# Mutations in an antibody Fv modelled against an acyl carrier protein

Target, an acyl carrier protein from Bacillota: MDLIFNKLKKILAEVIYADPEDITPETELAPDWGIDAISTAKLIIECENHFKITIHDEDVHTFKTLKNLADYIEEKKSVD

Starting Fv, with heavy and light chains each numbered sequentially: VH: EVQLQQSGAELVKPGASVKLSCTASGFTSTNFNIHWVKQRPEKGLEWIGRINLSSGRTKYDPKFQDKATITADTSSNTAYLQLSSLTSEDTAVYYCAGGPFNILNYWGQGTTLTVSS VL: DIQMTQSPASLSASVGETVTITCRASGNIGIALAWYQQKQGKSPQLLVYNAIVLADGVPSRFSGSGSGTQYSLKINSLQPEDFGSYYCQHYSKSSSTFGGGTKLEIK

Predicted starting complex, target first:
Amino acid sequence: MDLIFNKLKKILAEVIYADPEDITPETELAPDWGIDAISTAKLIIECENHFKITIHDEDVHTFKTLKNLADYIEEKKSVD
Amino acid sequence: EVQLQQSGAELVKPGASVKLSCTASGFTSTNFNIHWVKQRPEKGLEWIGRINLSSGRTKYDPKFQDKATITADTSSNTAYLQLSSLTSEDTAVYYCAGGPFNILNYWGQGTTLTVSS
Amino acid sequence: DIQMTQSPASLSASVGETVTITCRASGNIGIALAWYQQKQGKSPQLLVYNAIVLADGVPSRFSGSGSGTQYSLKINSLQPEDFGSYYCQHYSKSSSTFGGGTKLEIK
């Protein structure tokens, strides 16, 4: 979990040009919170590439926070 | 709904200090920052700095590092802007603004500071 | 530090015209740019963030474009309520700076 979150933090910070110190597990993946659909799509693509997983389009709506995405990736990696 | 309520107008003498406040309500995210913005009459907007309401971490424009101190009281979701060694150049409207990271989604009503002998 | 050069400083236009306001950053800021509108006597309001994304409730006649160091705000079919001042803001990483502003006057 900490390793996955630390990587997500770095990826998101690069995508939105933010200070990684401002990103927490509760960071919302929503346009109202400065993370628009294009930025979310870039984050998802980078996660698929880095973690070697497929993130299904129908699951993306469940990622309300960065923690939700981290938990999803943890589950996907546990089910080889 | 997020709301930012600022303290009232201030009339102060040169050389004094003043502390302005901005109280945030209606937000649920831990990445909410309060920013302070200066606007002198017939001038543009100047970013002073910001504070994260959860962590207390601050960032400043270098021009304001010796003039401004930004603090917060996390129990009341209130940010403060303290301005020291006041001069006539500090006469302005001061806005607080808030949002995720450094995007200013929500703005307070502004506080007029007048520095006059 | 990254400086923002906004132009023009003032602009007069008629209702129905299309106007464009530009901002240039002295270094790469990627998508980290927003546009604000300030009507006389009022607080600024967010129009565009992340260079191209319209904030909630902003009419579709507003559009942002650009990336890297060059950015524009376009207002199609100018309306009387669009007059006021416009500011760009960069927010790349740990700092922020506003452009000098554009005063838009309706003829």

All structures, and every gain, loss or lack of change in binding, were computational predictions rather than measurements.

## Candidate 1

Heavy F32L, light N50F and light S94W together were predicted to bind more weakly than the starting design, which remained the baseline. Light Asn50, in CDR-L2, had hydrogen-bonded to target Asp36 and the Gly34 backbone. Phenylalanine, whose ring cannot make those bonds, lay against target Ile16 instead, and neighbouring light Tyr49 lost its contacts with target Pro31 and Gly34.

Heavy Leu32 kept the contact with target Trp33, and light Trp94 rested on target Asp19. The polar losses may have outweighed these nonpolar contacts.

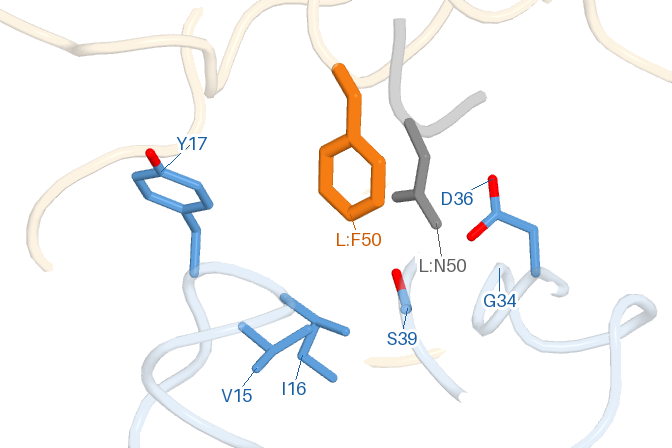
Light N50F near target Ile16, Gly34 and Asp36, with the old side chain in gray, the new one in orange and target residues in blue. Dashes in these pictures mark polar contacts in a single prediction; the text counts only contacts that most of the models share.

## Candidate 2

With heavy N31S and N33F, both in CDR-H1, computed binding went up, and the pair entered the baseline. Heavy Asn33 had only grazed target Asp22, whereas the larger phenylalanine lay against it. Heavy Ser31 stayed at the margin, near target Thr27.

Heavy Asn52 gained a hydrogen bond to target Asp22, and heavy Asn102 one to the target Tyr17 backbone, although light Lys93 lost its own bond there. Heavy Phe101 exchanged target Ile35 for Thr27. A closer fit around Asp22 was a plausible cause, but neither mutation was tested alone.

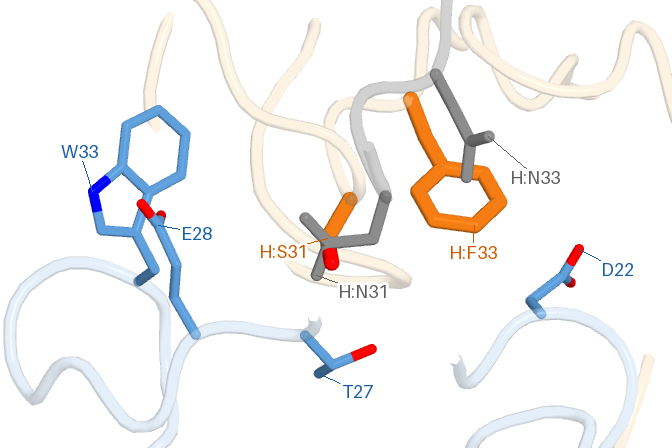
Heavy N31S and N33F with target Asp22, Thr27, Glu28 and Trp33.

## Candidate 3

The candidate carrying light I31F and K93S was predicted to bind more tightly and became the baseline. In CDR-L3, light Ser93 restored the backbone-to-backbone hydrogen bond with target Tyr17 and fitted against Ala18 and Asp19. In CDR-L1, light Phe31 kept the isoleucine's backbone bond to Tyr17 but not its close packing.

Light Tyr91 also met target Tyr17, and heavy Lys59 regained a salt bridge with target Asp19. Replacing the long lysine may have let CDR-L3 settle closer to the target.

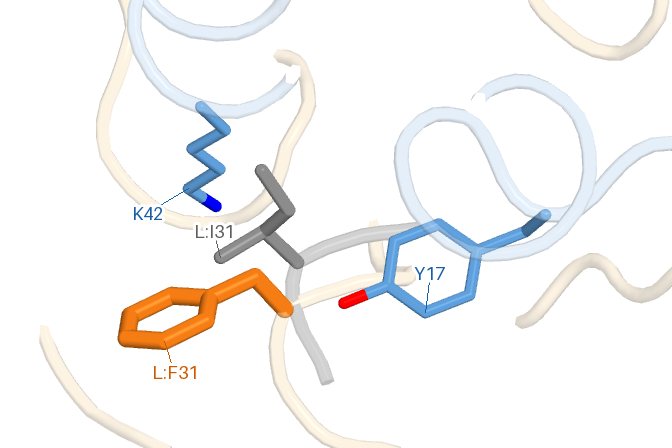
Light I31F beside target Tyr17 and Lys42.

## Candidate 4

Heavy F101V with light V53K was expected to hurt binding severely and was discarded. Heavy Phe101, in CDR-H3, had spanned target Ile16, Ala18, Asp22, Ile23 and Thr27, while the shorter valine reached only Ile16. Light Lys53 stayed peripheral and formed no salt bridge with nearby target Asp36.

Light Asn50 and Ser93 also lost their hydrogen bonds to the target. The likeliest explanation was that valine left a largely hydrophobic patch unfilled, loosening the surrounding interface.

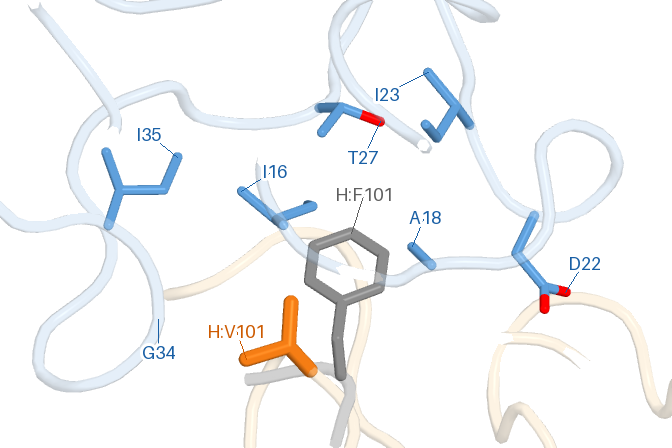
Heavy F101V among target Ile16, Ala18, Asp22, Ile23 and Thr27.

## Candidate 5

Computed binding went down sharply with heavy N52E, heavy R57Y and light S92P, and the baseline stood. No reliable binding arrangement emerged, so only the former contacts could be interpreted. In CDR-H2, heavy Arg57 had formed salt bridges with target Asp19 and Asp22 and lain against Glu21, while heavy Asn52 had hydrogen-bonded to Asp22.

Removing a positive charge and adding a negative one probably suited this acidic stretch poorly. Light Ser92 had been marginal, although proline could have altered its loop.

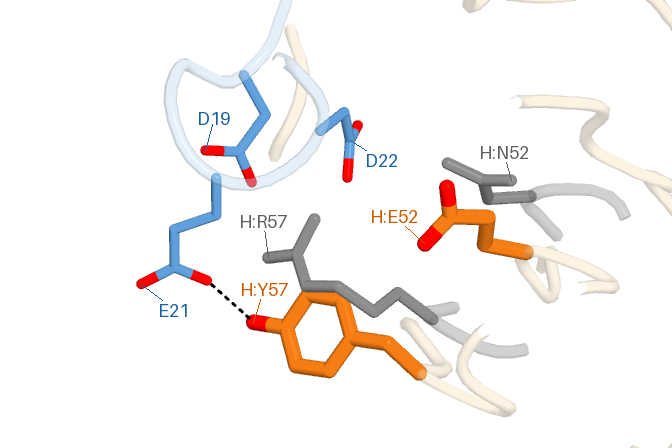
Heavy R57Y and N52E with target Asp19, Glu21 and Asp22.

## Candidate 6

The combination of heavy F33K and R57H was predicted to bind far more weakly and was rejected. Again the complex could not be modelled with confidence. The mutations removed the ring that had lain against target Asp22 and the arginine that had bridged Asp19 and Asp22.

Histidine is shorter than arginine and mostly uncharged at neutral pH, and a lysine at heavy position 33 evidently did not compensate. This suggested that the placement of positive charge mattered.

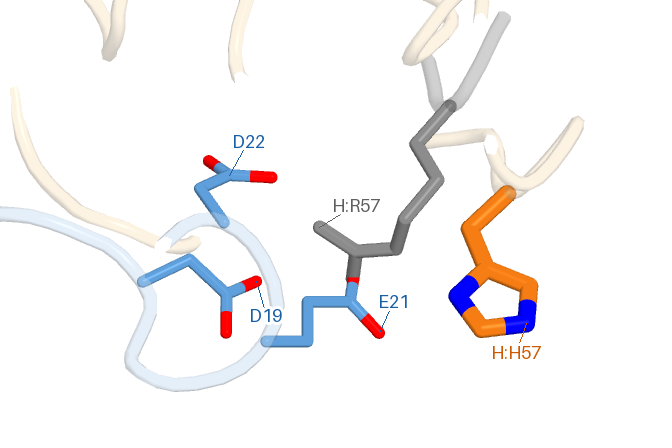
Heavy R57H facing target Asp19, Glu21 and Asp22.

## Candidate 7

Heavy S31N, a reversion, and light S93Y were together expected to hurt binding, so neither was retained. Heavy Asn31 gained a hydrogen bond and closer contact with target Thr27. Light Tyr93 preserved the serine's backbone bond to target Tyr17 and its contacts with Ala18 and Asp19. The contacts therefore did not explain the decline.

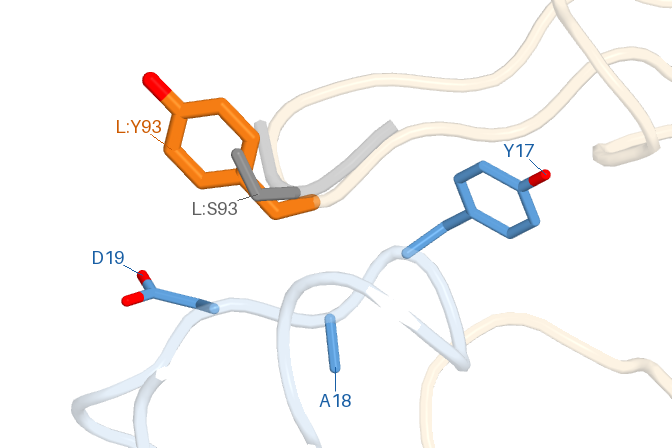
Light S93Y alongside target Tyr17, Ala18 and Asp19.

## Candidate 8

When heavy S29Y was paired with light S93H, computed binding went down, leaving the baseline unchanged. Heavy Tyr29, in CDR-H1, lay against target Trp33 as the serine had, and heavy Phe101 also reached that ring. Light His93, however, held no stable contact with target Tyr17, Ala18 or Asp19.

That loss may have contributed, but bulk alone could not account for it, since tyrosine had kept those contacts.

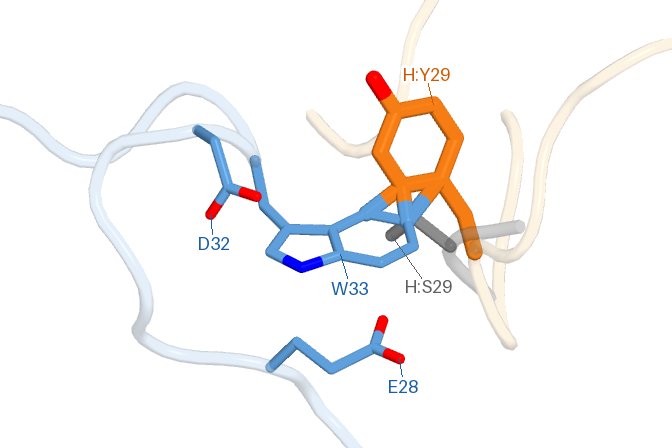
Heavy S29Y near target Glu28, Asp32 and Trp33.

## Candidate 9

Heavy S55T and F101H gave a candidate predicted to bind much more weakly, and it was dropped. Heavy Thr55, like the serine, only brushed target Asp22. Heavy His101 made no lasting contact with the patch around target Ile16 and Ile23, probably because its ring is smaller and more polar than phenylalanine's.

A new salt bridge from heavy Arg57 to target Glu21 and a contact between heavy Thr30 and target Glu26 did not make up the difference.

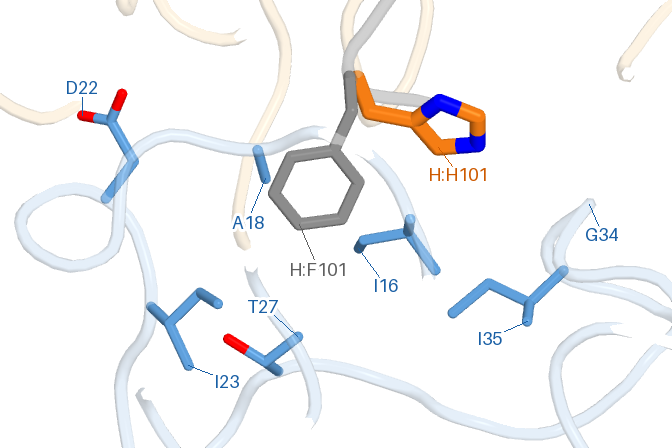
Heavy F101H with target Ile16, Ala18, Ile23 and Ile35.

## Candidate 10

Together, heavy S31G, light F31A and light N50D were expected to hurt binding and were not kept. Light Asp50 lost the asparagine's hydrogen bond to target Asp36, as might be expected between like charges, although light Tyr49 picked up a bond to that residue. Light Ala31 still bonded to target Tyr17 through its backbone, and heavy Gly31 remained peripheral.

Heavy Val2 and Tyr106 gained contact with target Trp33, but light Ser93 lost its hold on target Tyr17 and Ala18, and heavy Phe101 left target Thr27. The penalty could not be assigned to one mutation.

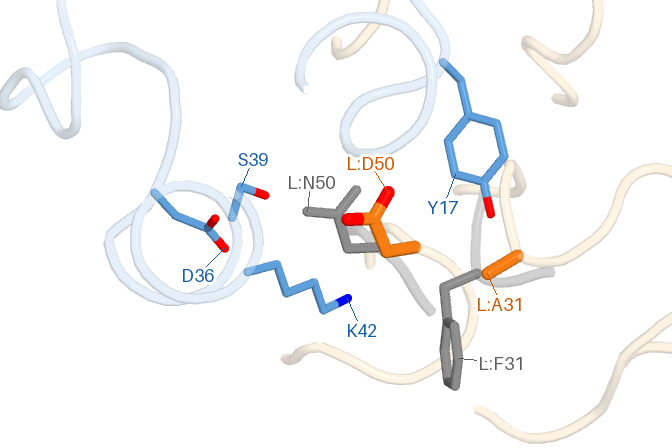
Light F31A and N50D with target Tyr17, Asp36, Ser39 and Lys42.

## Candidate 11

Computed binding went up with heavy P100I, light A32G and light Y49L, and all three were carried into the baseline. In CDR-H3, heavy Ile100 kept the proline's contact with target Trp33 and extended it to Gly34. Light Leu49, a framework residue, lay against target Asp36 as the tyrosine had, while light Gly32 gave up close contact with target Tyr17.

Heavy Val2 also met target Trp33, heavy Ser29 hydrogen-bonded to that residue's backbone, and the heavy Thr30 backbone bonded to target Glu28. The gain may have come from a snugger fit of the heavy chain around this target loop.

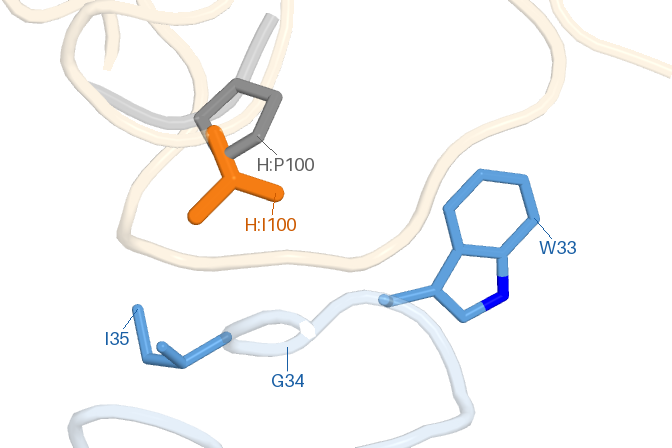
Heavy P100I next to target Trp33, Gly34 and Ile35.

## Candidate 12

A candidate with heavy G26H, T30F and S31T, all in CDR-H1, was predicted to bind more weakly and was set aside. Heavy Thr30 had hydrogen-bonded to target Glu28 through both backbone and side chain. Phenylalanine lost these bonds and rested on target Glu26, and heavy Ser29 lost its bond to the target Trp33 backbone.

Heavy Thr31 moved closer to target Thr27, and heavy His26 stayed marginal. As in candidate 1, exchanging hydrogen bonds for aromatic contact appeared unfavourable.

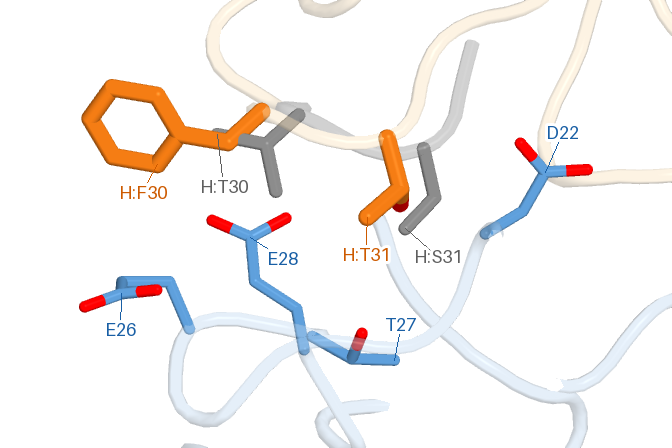
Heavy T30F and S31T near target Glu26, Thr27 and Glu28.

## Candidate 13

Light F31P with light S92W was expected to hurt binding, and the baseline was retained. Light Pro31 still lay against target Tyr17 but lost the backbone hydrogen bond, possibly because proline lacks an amide hydrogen and restricts the loop. Light Trp92 made little contact despite its size, and light Ser93 drew away from target Ala18 and Asp19.

Compensating interactions, including a salt bridge from heavy Arg50 to target Asp22 and bonds to the target backbone at Ile16 and Tyr17, were apparently insufficient.

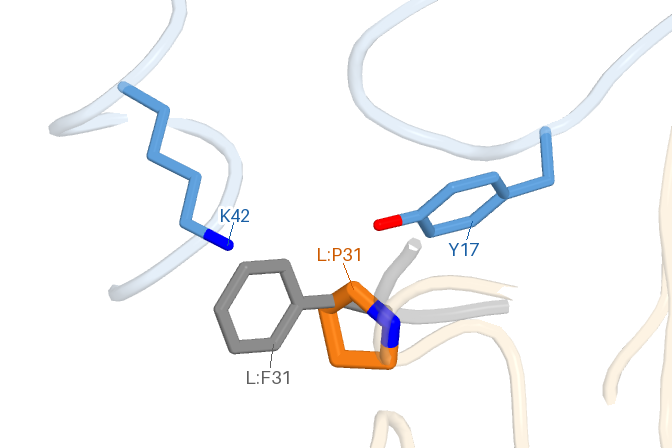
Light F31P with target Tyr17 and Lys42.

## Candidate 14

Light G32A and S93A left computed binding essentially unchanged and did not displace the baseline. Light Ala93 reproduced the serine's contacts with target Tyr17, Ala18 and Asp19, including the backbone bond, which suggested that the hydroxyl was dispensable. Restored light Ala32 met target Tyr17 as light Phe31 lost its packing there, so these changes may have cancelled.

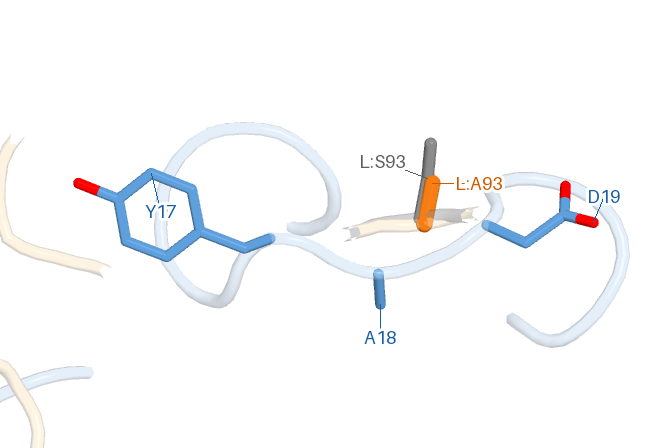
Light S93A beside target Tyr17, Ala18 and Asp19.

## Candidate 15

With heavy F101T, light L49Y and light S93L, computed binding went down steeply, and the candidate was discarded. The small, polar heavy Thr101 only skimmed target Ile16 and Trp33, vacating the phenylalanine's patch, which in this baseline included Ile35. Light Leu93 kept only the target Ala18 contact, and light Tyr49 shifted from target Asp36 to Gly34.

Heavy Ser29 also lost its bonds to target Glu28 and Trp33. The size of the drop resembled that of the earlier candidates lacking heavy Phe101, pointing to that residue.

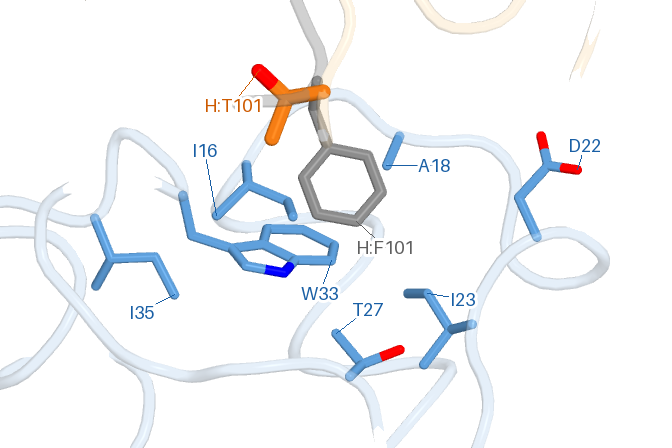
Heavy F101T among target Ile16, Ile23, Trp33 and Ile35.

## Candidate 16

Heavy I100V, heavy F101L and light Y91F were chemically conservative mutations, and their combination was predicted to bind far more weakly. None was adopted. Heavy Leu101 reached target Ile16 and Ala18 but not Asp22, Ile23, Thr27 or Ile35. Heavy Val100 kept target Trp33 but lost Gly34, while light Phe91 preserved the contact with target Tyr17.

Heavy Val2 and Phe27 also left target Trp33. Hydrophobicity alone seemed inadequate at heavy position 101, where the breadth of the phenyl ring probably mattered too.

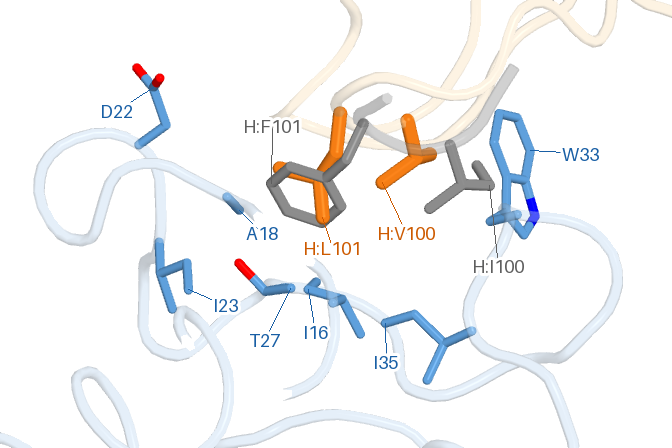
Heavy F101L and I100V with target Ile16, Ala18, Ile23 and Trp33.

## Candidate 17

The mutations heavy S31T, light I29V and light F31V were expected to hurt binding and were not carried forward. Local contacts changed little: light Val31 kept both the backbone bond and the packing with target Tyr17, and the other two residues stayed marginal.

However, heavy Ser29 and Thr30 lost hydrogen bonds to target Trp33 and Glu28, respectively, while heavy Arg50 gained a salt bridge with target Asp22. Similar losses had accompanied S31T in candidate 12, hinting that the branched threonine disturbed CDR-H1.

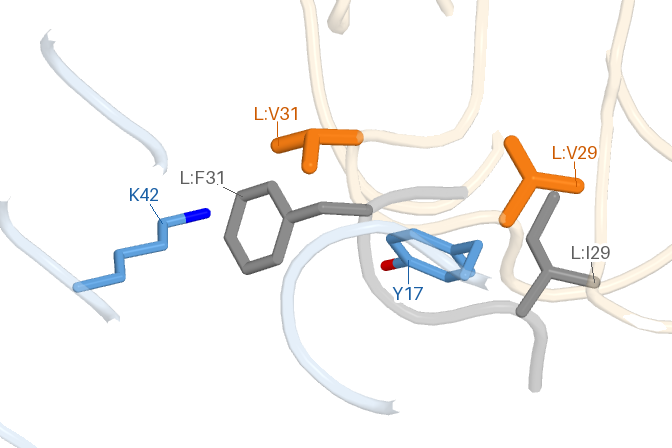
Light F31V and I29V near target Tyr17 and Lys42.

## Final design and what the predictions favoured

Candidate 11 was the best overall, with a confidently modelled interface, and was predicted to bind far more tightly than the starting design. It carried heavy N31S, N33F and P100I, and light I31F, A32G, Y49L and K93S.

Final sequence: VH: EVQLQQSGAELVKPGASVKLSCTASGFTSTSFFIHWVKQRPEKGLEWIGRINLSSGRTKYDPKFQDKATITADTSSNTAYLQLSSLTSEDTAVYYCAGGIFNILNYWGQGTTLTVSS VL: DIQMTQSPASLSASVGETVTITCRASGNIGFGLAWYQQKQGKSPQLLVLNAIVLADGVPSRFSGSGSGTQYSLKINSLQPEDFGSYYCQHYSSSSSTFGGGTKLEIK

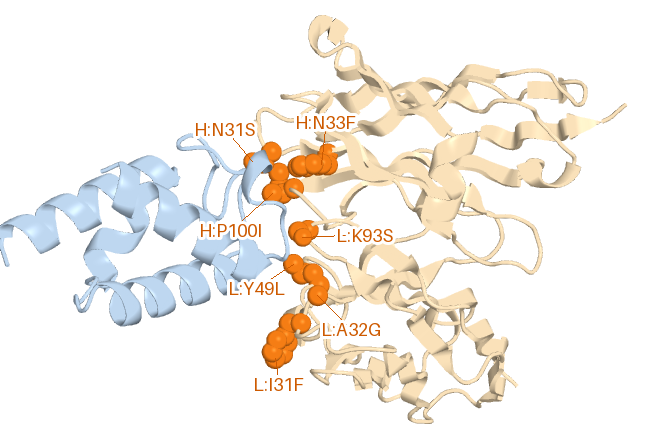
The whole final complex, with the target in pale blue, the binder in pale orange and side chains that differ from the start as orange spheres.

The predictions most clearly favoured a broad, nonpolar ring at heavy position 101, covering the patch around target Ile16, Ala18, Ile23 and Ile35. They also favoured positive charge and hydrogen-bond donors facing target Asp19 and Asp22, supplied by heavy Arg57, Lys59 and Asn52, with heavy Phe33 alongside. Every candidate that replaced Phe101 or Arg57 suffered a large predicted loss, although always in combination with other mutations.

Around this core, target Trp33 was best served by nonpolar neighbours such as heavy Ile100, and target Glu28 by small hydroxyl residues at heavy positions 29 and 30. Target Asp36 suited a neutral donor, light Asn50. Target Tyr17 was held by backbone bonds from light positions 31 and 93, with serine or alanine preferred at 93.

The changes to avoid, according to the predictions, were smaller or more polar residues at heavy position 101, lost positive or added negative charge opposite the target's aspartates, proline at light position 31, and aromatic rings in place of hydrogen-bonding side chains at heavy position 30 or light position 50.